Client: The target is a type IV Mrr restriction endonuclease domain protein from Nostocales: MMLVGQLRQYGFQAKTEVKFNGGYADIYTNWQGNTIIEIKKYLTRKTIYEAFGQLNLYSRGGDYKLVIAGFNPSDPNEQESSLRIASIVEQDGRVQVLFIDANSSY

The starting binder is a nanobody, numbered sequentially rather than by an antibody scheme: QVQLAETGGGLVQPGGARTLSCAASESVSNMFYAGWYRQAPGKPRELVAEIRQTGSIKYGDSLKGRFTISRDNAANTVNLQMNNLAPEDTALYYCNAFRFTVNGPGDYWGQGTQVTVSS

Co-folded model of the target and the binder:
């Protein structure tokens, strides 16, 4: 997944593996302001929970936008579950869930 | 490429209502966000409303309460209900959608539909 390269292609600054509270964030970027992004290969119920927890630890004491990014799982039932959990975590107004579209390469 | 086609523009009386519809050539449910911008002559383009894939909604600062955005996944449209229209709402209204793909970002725009509010 080359999200950092895509952000740079879109004209934003982006750094990888940036140290924050409790670990290293996958991406720190000025896309949408001071933004921390956690990347999972697939956005499932469990990986969204993991990323949400990581971002809450990393963002403690600062004012950040928080992005959970990854591919939609291939199973339609998992897709629906993932979208439901994504909508719940987005009730935290700092959080956005970004499903990267894998099918536009055709 | 994703094509976006706006409909629903035209003349409307002050205090009236209008629904704009944006039909997409690909699923709007797969867009990180889709929504509406507007531009009046001599003014910068401004956000009217956007809806994210998750259903989260954002409105432009001066437009809350009068405008409602919705997404119809079955019809593959993004719709803007505009109520209590005033002359200051006269503008060219653009549909916009955005996503990240494995091949890069996609930022898609329609050609716009004119809404004119006059007595």
């Amino acid at each position: 997944m080359m999200l950092v390269g895509q952000l740079r292609q879109y004209g934003f600054q982006a750094k990888t593996e940036v140290k924050f509270n409790g670990g290293y964030a996958d991406i720190y970027t000025n896309w949408q302001g001071n933004t921390i992004i956690e990347i999972k290969k697939y956005l499932t119920r469990k990986t969204i929970y993991e990323a949400f927890g990581q971002l809450n630890l990393y963002s403690r004491g600062g004012d950040y936008k928080l992005v959970i990014a990854g591919f939609n799982p291939s199973d339609p039932n998992e897709q629906e579950s993932s979208l439901r959990i994504a909508s719940i975590v987005e009730q935290d107004g700092r959080v956005q869930v970004l499903f990267i579209d894998a099918n536009s390469s055709y | 490429q994703v094509q976006l086609a706006e409909t629903g523009g035209g003349l409307v009386q002050p205090g009236g209502a209008r629904t704009l519809s944006c039909a997409a050539s690909e699923s709007v449910s797969n867009m990180f966000y889709a929504g509406w911008y507007r531009q009046a002559p001599g003014k910068p383009r401004e956000l009217v409303a956007e809806i994210r894939q998750t259903g989260s909604i954002k409105y432009g600062d001066s437009l809350k309460g009068r405008f409602t955005i919705s997404r119809d996944n079955a019809a593959n449209t993004v719709n803007l209900q505009m109520n209590n229209l005033a002359p200051e709402d006269t503008a060219l209204y653009y549909c916009n959608a955005f996503r990240f793909t494995v091949n890069g970002p996609g930022d898609y725009w329609g050609q716009g539909t004119q809404v004119t509010v006059s007595s």

What is the site like?

Consultant: The target offers helix residues including Gln6, Leu7, Tyr10 and Glu90, a strand from Val95 to Phe99, and loop residues including Trp31 and Asp101. All structures and outcomes here are computed, not measured by experiment.

Client: In the model, does alanine 34 to methionine in CDR1 tighten or loosen the complex?

Consultant: Neither; the modelled complex is about as tight. Neither side chain holds a lasting contact with the target, so the starting design remains the running best.

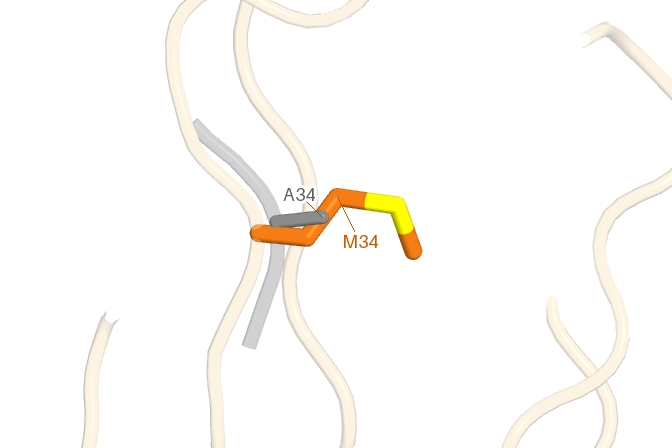
Alanine 34 to methionine, with no target residue close enough to draw; close-ups show old side chains gray, new ones orange and target residues blue. Each close-up shows one of several predicted models, with close polar atoms joined by dashes; the description keeps to bonds found in a majority of the models.

Client: Gain, loss or no change from proline 105 to methionine in CDR3?

Consultant: A predicted gain, and this becomes the running best. Proline rests on target Gln6 and Tyr10. Methionine also reaches target Leu7 and adds a backbone hydrogen bond to target Tyr106. Its flexible, nonpolar chain probably fits this helix face better, although binder Phe98 and Phe100 give up some contacts there.

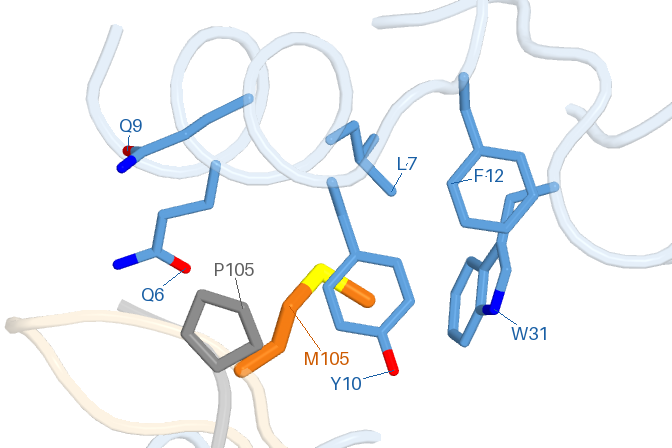
Proline 105 to methionine, with target Gln6, Leu7 and Tyr10.

Client: Does binding rise after arginine 99 to histidine plus threonine 101 to serine, both in CDR3?

Consultant: Yes, predicted binding rises, and both edits carry forward. Arginine's salt bridge to target Asp101 and hydrogen bond to target Ser105 give way to a histidine that touches and hydrogen-bonds Asp101. Serine keeps threonine's contacts with target Gln6 and Asp101. The contacts don't explain the gain, and neither edit can take sole credit.

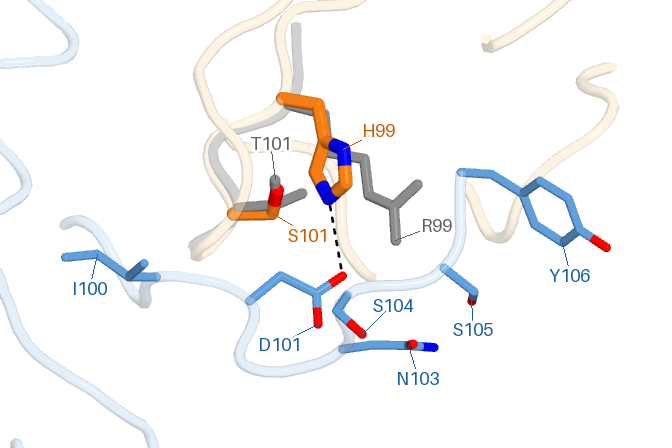
Arginine 99 to histidine and threonine 101 to serine, with target Ile100, Asp101 and Ser105.

Client: True or false: glutamine 53 to methionine in CDR2, with valine 102 to serine in CDR3, weakens binding.

Consultant: True, it is predicted to be much weaker. Methionine keeps target Phe99 and picks up Leu83, which binder Thr54 loses. Serine retains the backbone pairing with target Asp101 but drops valine's contacts with Met2, Phe71, Ala102 and Gln6. Emptying that nonpolar patch is the likelier cause, though the edits come together.

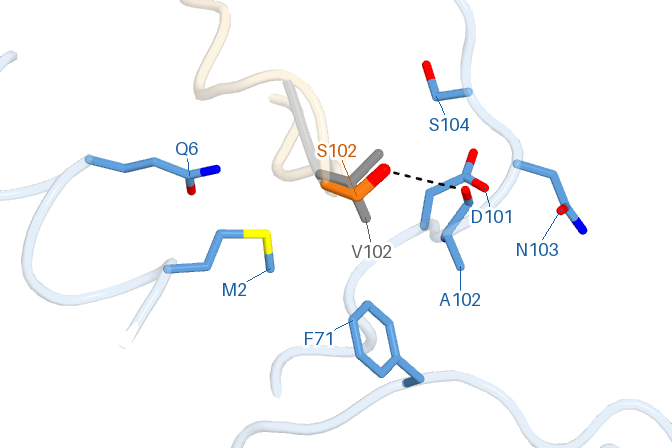
Valine 102 to serine, with target Met2, Phe71 and Ala102.

Client: How does methionine 105 to asparagine change binding?

Consultant: It sharply erodes predicted binding. In the running best, methionine lies against target Gln6, Leu7, Tyr10 and Phe12; with asparagine, the binder finds no reliable placement. A short polar amide probably cannot cover this largely hydrophobic surface.

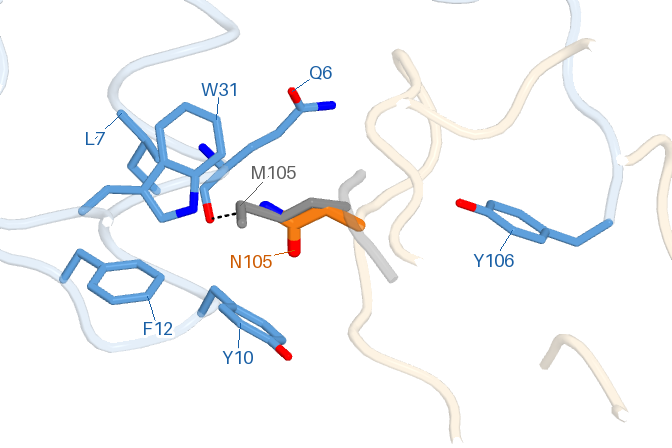
Methionine 105 to asparagine, with target Leu7, Tyr10 and Phe12.

Client: Does serine 101 to threonine plus methionine 105 to proline tighten or loosen the complex?

Consultant: It loosens the modelled complex greatly. Both edits restore starting residues. Threonine makes the same contacts as serine, while proline loses target Leu7 and Phe12. That points to proline, in keeping with the earlier gain from replacing it.

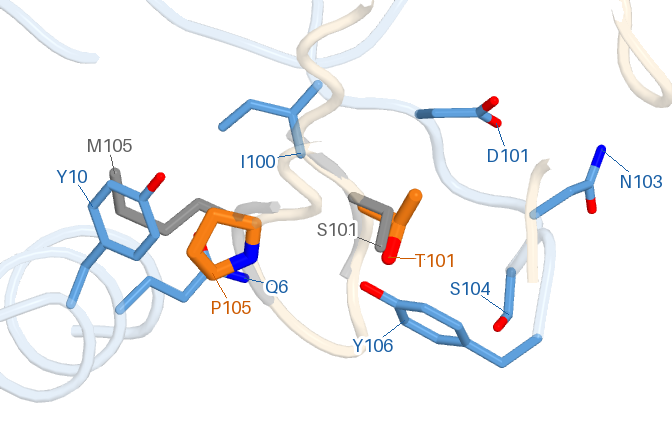
Serine 101 to threonine and methionine 105 to proline, with target Gln6, Tyr10 and Asp101.

Client: Gain, loss or no change from methionine 105 to tyrosine?

Consultant: A large predicted loss. Tyrosine touches only target Tyr10, and binder Val102 loses its backbone hydrogen bond to target Gln6. The rigid ring presumably cannot follow methionine's path to target Leu7, so bulk is no substitute for shape.

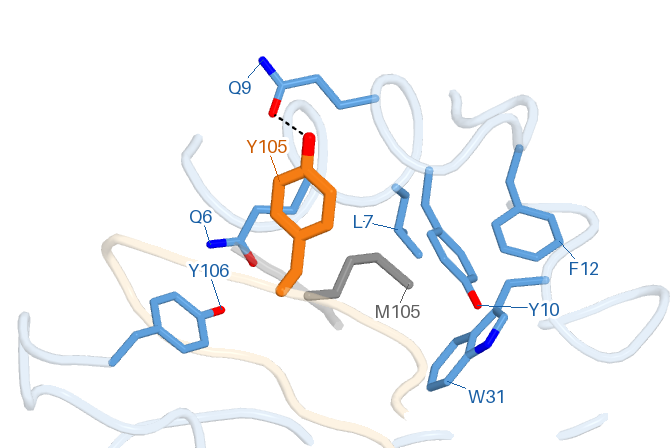
Methionine 105 to tyrosine, with target Gln6, Leu7 and Tyr10.

Client: Does binding rise after asparagine 103 to serine in CDR3?

Consultant: No, it stays about flat in the prediction, and asparagine is kept. Serine still touches target Ser104 but lacks the hydrogen bond to its backbone, which apparently contributes little.

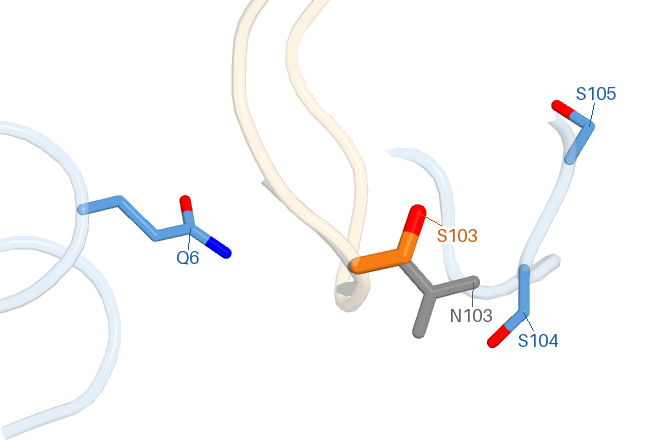
Asparagine 103 to serine, with target Gln6, Ser104 and Ser105.

Client: True or false: serine 56 to leucine in CDR2 weakens binding.

Consultant: False; predicted binding barely shifts, and serine stays. Leucine leans on target Glu90 instead of hydrogen-bonding to it, and binder Glu26 comes near the like-charged target Asp101. The lost bond may be dispensable because binder Arg52 and Thr54 also hold Glu90.

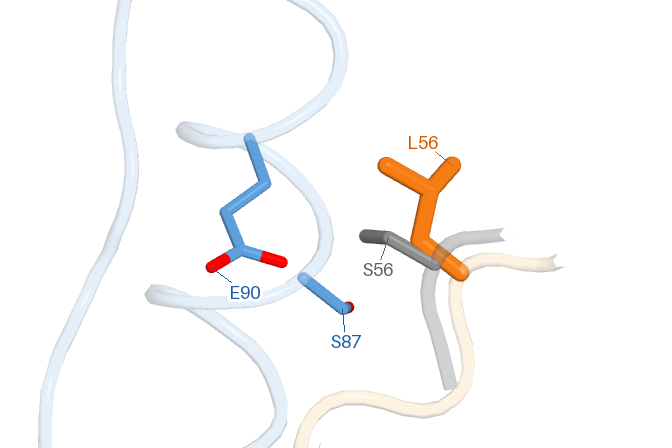
Serine 56 to leucine, with target Ser87 and Glu90.

Client: How does aspartate 107 to asparagine in CDR3 change binding?

Consultant: It leaves predicted binding about as is, so aspartate stays. Its backbone hydrogen bond to target Tyr10 fades to a glancing contact, suggesting that neither bond nor charge matters much.

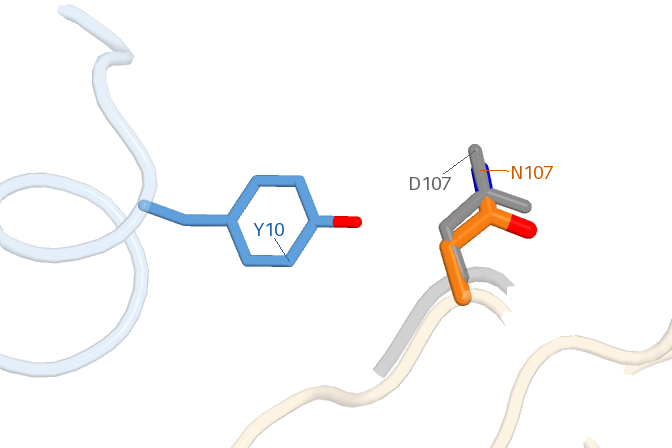
Aspartate 107 to asparagine, with target Tyr10.

Client: Does phenylalanine 100 to arginine plus valine 102 to proline, both in CDR3, tighten or loosen the complex?

Consultant: It loosens the modelled complex drastically, leaving no dependable pose. The original residues both cover nonpolar surface and pair their backbones with target Asp101. Arginine would bring charge toward target Leu3, Trp31 and Leu98, while proline lacks a backbone NH to donate. Either could be responsible.

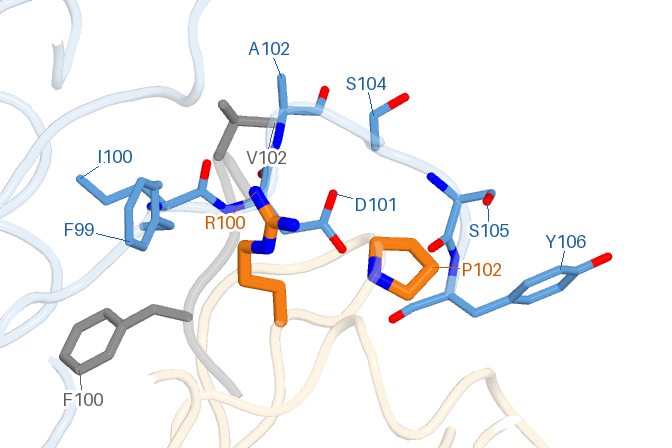
Phenylalanine 100 to arginine and valine 102 to proline, laid onto the earlier design's pose, with target Ile100, Asp101 and Ala102.

Client: Gain, loss or no change from phenylalanine 100 to valine?

Consultant: A predicted gain, making this the running best. Valine gives up target Leu3 and Trp31, keeps Leu98, adds Ile100 and preserves the backbone pairing with Asp101. Branched valine favors an extended backbone, which may suit that pairing, and probably fits more easily than the ring.

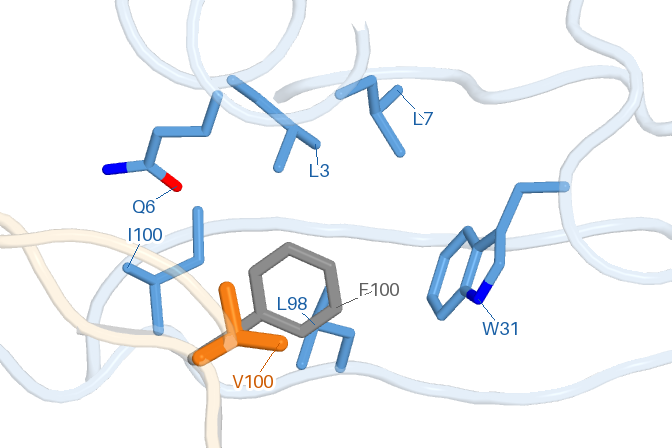
Phenylalanine 100 to valine, with target Leu3, Trp31, Leu98 and Ile100.

Client: Does binding rise after methionine 105 to histidine?

Consultant: No, predicted binding falls steeply. Histidine keeps target Tyr10 but loses Gln6 and Leu7. Binder Asn30 also leaves target Asp101, and binder Phe98 leaves target Trp31. As with tyrosine, a rigid, partly polar ring seems ill suited here.

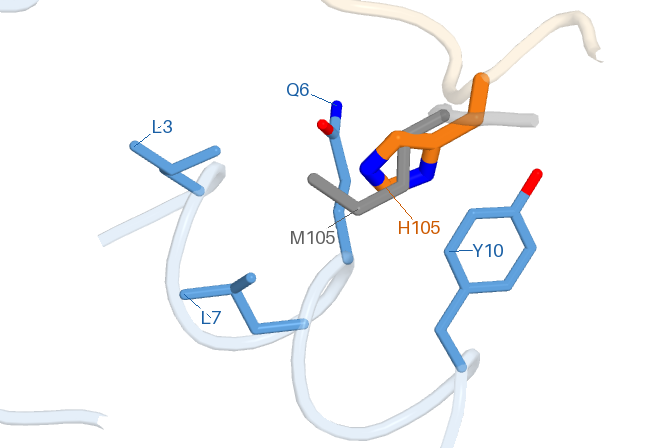
Methionine 105 to histidine, with target Gln6, Leu7 and Tyr10.

Client: True or false: serine 56 to arginine weakens binding.

Consultant: False; predicted binding hardly moves, and serine stays. Arginine touches target Glu90 and hydrogen-bonds to its backbone, forming no salt bridge despite the opposite charges. Binder Glu26 gains hydrogen bonding to target Ser105, without evident benefit.

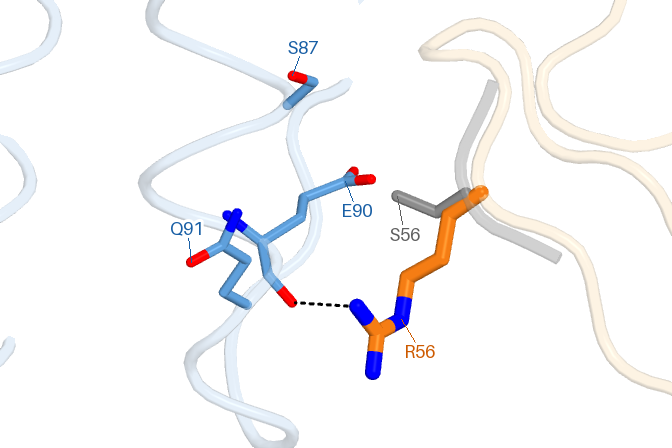
Serine 56 to arginine, with target Ser87, Glu90 and Gln91.

Client: How does arginine 52 to lysine in CDR2, with phenylalanine 98 to isoleucine in CDR3, change binding?

Consultant: It severely erodes predicted binding. Lysine hydrogen-bonds to target Gln96 but loses arginine's salt bridge to Glu90. Phenylalanine rests on target Tyr10 and Trp31, whereas isoleucine only grazes Trp31. Either loss could matter; keeping the charge evidently does not guarantee keeping the bridge.

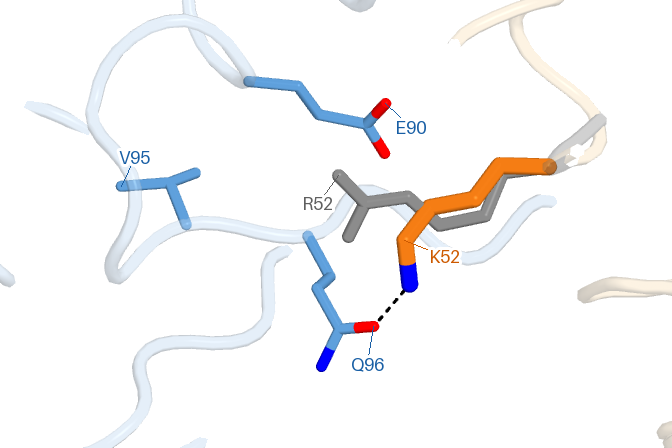
Arginine 52 to lysine, with target Glu90, Val95 and Gln96.

Client: Does asparagine 30 to leucine in CDR1, with valine 100 to glutamine, tighten or loosen the complex?

Consultant: It loosens the modelled complex considerably. Leucine touches target Asp101, as asparagine does. Glutamine hydrogen-bonds to target Gln6 and the Asp101 backbone but loses Leu98 and the backbone-to-backbone pairing, while binder His99 loses its bond to Asp101. New polar bonds apparently fail to compensate, though leucine may share the blame.

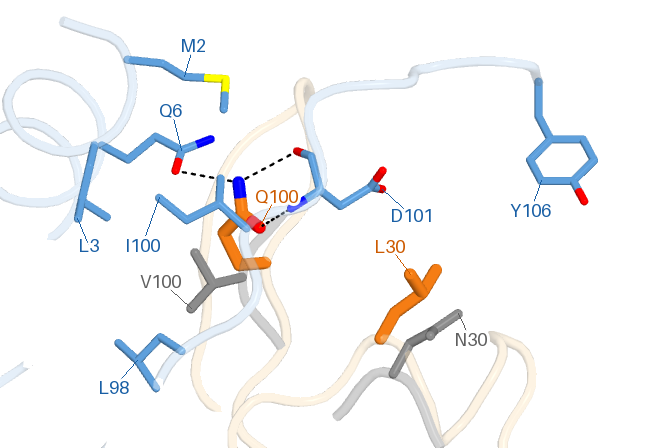
Asparagine 30 to leucine and valine 100 to glutamine, with target Gln6, Leu98 and Asp101.

Client: Gain, loss or no change from asparagine 103 to serine, now with Val100 in the binder?

Consultant: No real predicted change, so asparagine remains. It only brushes target Gln6 and Ser104, while serine hydrogen-bonds to Ser104. Again, bonding there seems to count for little.

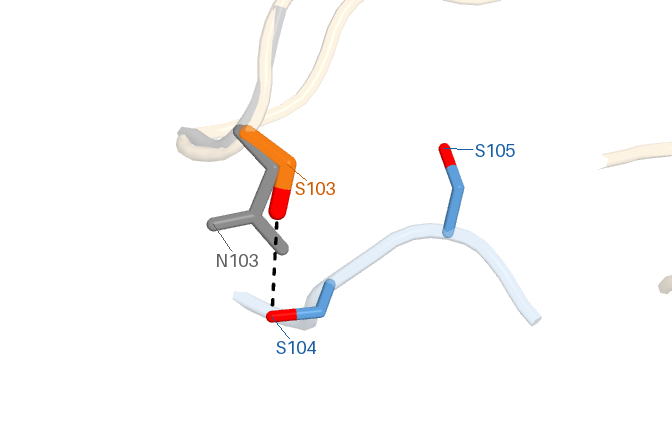
Asparagine 103 to serine, with target Ser104 and Ser105.

Client: Does binding rise after phenylalanine 32 to lysine in CDR1?

Consultant: No, predicted binding drops sharply. Phenylalanine sits against target Trp31, Gln96 and Leu98; with lysine, no trustworthy pose emerges. Replacing a flat ring with a charged chain probably spoils this mostly nonpolar contact.

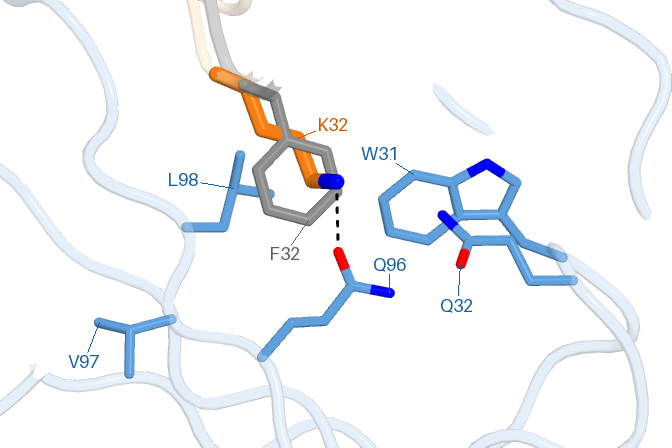
Phenylalanine 32 to lysine, with target Trp31, Gln96 and Leu98.

Client: True or false: valine 102 to isoleucine weakens binding.

Consultant: False; predicted binding is about the same, and valine stays. Isoleucine loses the backbone bond to target Gln6 but keeps Met2, Phe71, Ala102 and the Asp101 pairing. Either branched, nonpolar residue seems to serve.

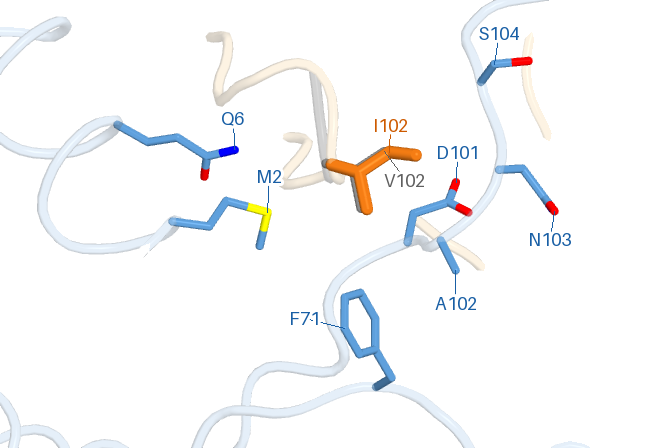
Valine 102 to isoleucine, with target Met2, Phe71 and Ala102.

Client: Which design is best overall?

Consultant: The variant with His99, Val100, Ser101 and Met105, predicted to bind far better than the start, with a confidently modelled interface: QVQLAETGGGLVQPGGARTLSCAASESVSNMFYAGWYRQAPGKPRELVAEIRQTGSIKYGDSLKGRFTISRDNAANTVNLQMNNLAPEDTALYYCNAFHVSVNGMGDYWGQGTQVTVSS

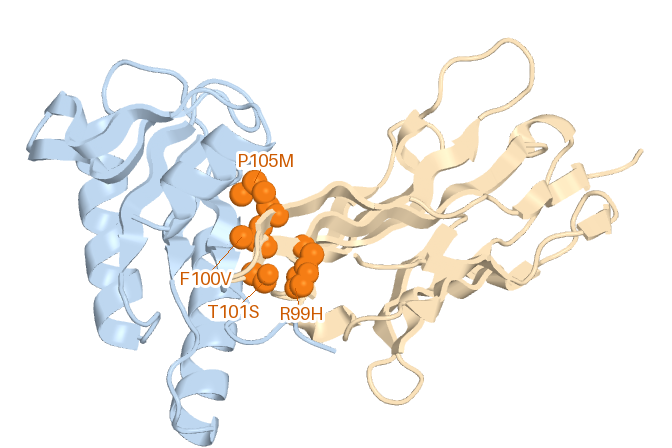
The final complex, with the target pale blue, the binder pale orange and side chains that differ from the start as orange spheres.

Client: What does this target want from a binder?

Consultant: The predictions favor a CDR3 whose backbone pairs with target Asp101, flanked by well-fitted nonpolar side chains. That means valine at binder position 100 against target Leu98 and Ile100, and valine or isoleucine at 102 against target Met2 and Phe71. They also favor flexible methionine at 105 on target Gln6, Leu7 and Tyr10, and phenylalanine at 32 on target Trp31 and Leu98.

Binder His99 and Ser101 are favored as a pair. Binder Arg52, bridging to target Glu90, and Phe98 are worth keeping, though their evidence is also joint. Binder positions 34, 56, 103 and 107 tolerate the edits tried. The predictions argue against lysine at 32 and proline, asparagine, tyrosine or histidine at 105. Less certainly, since those edits come in pairs, they argue against polar or charged residues at 100 and serine or proline at 102.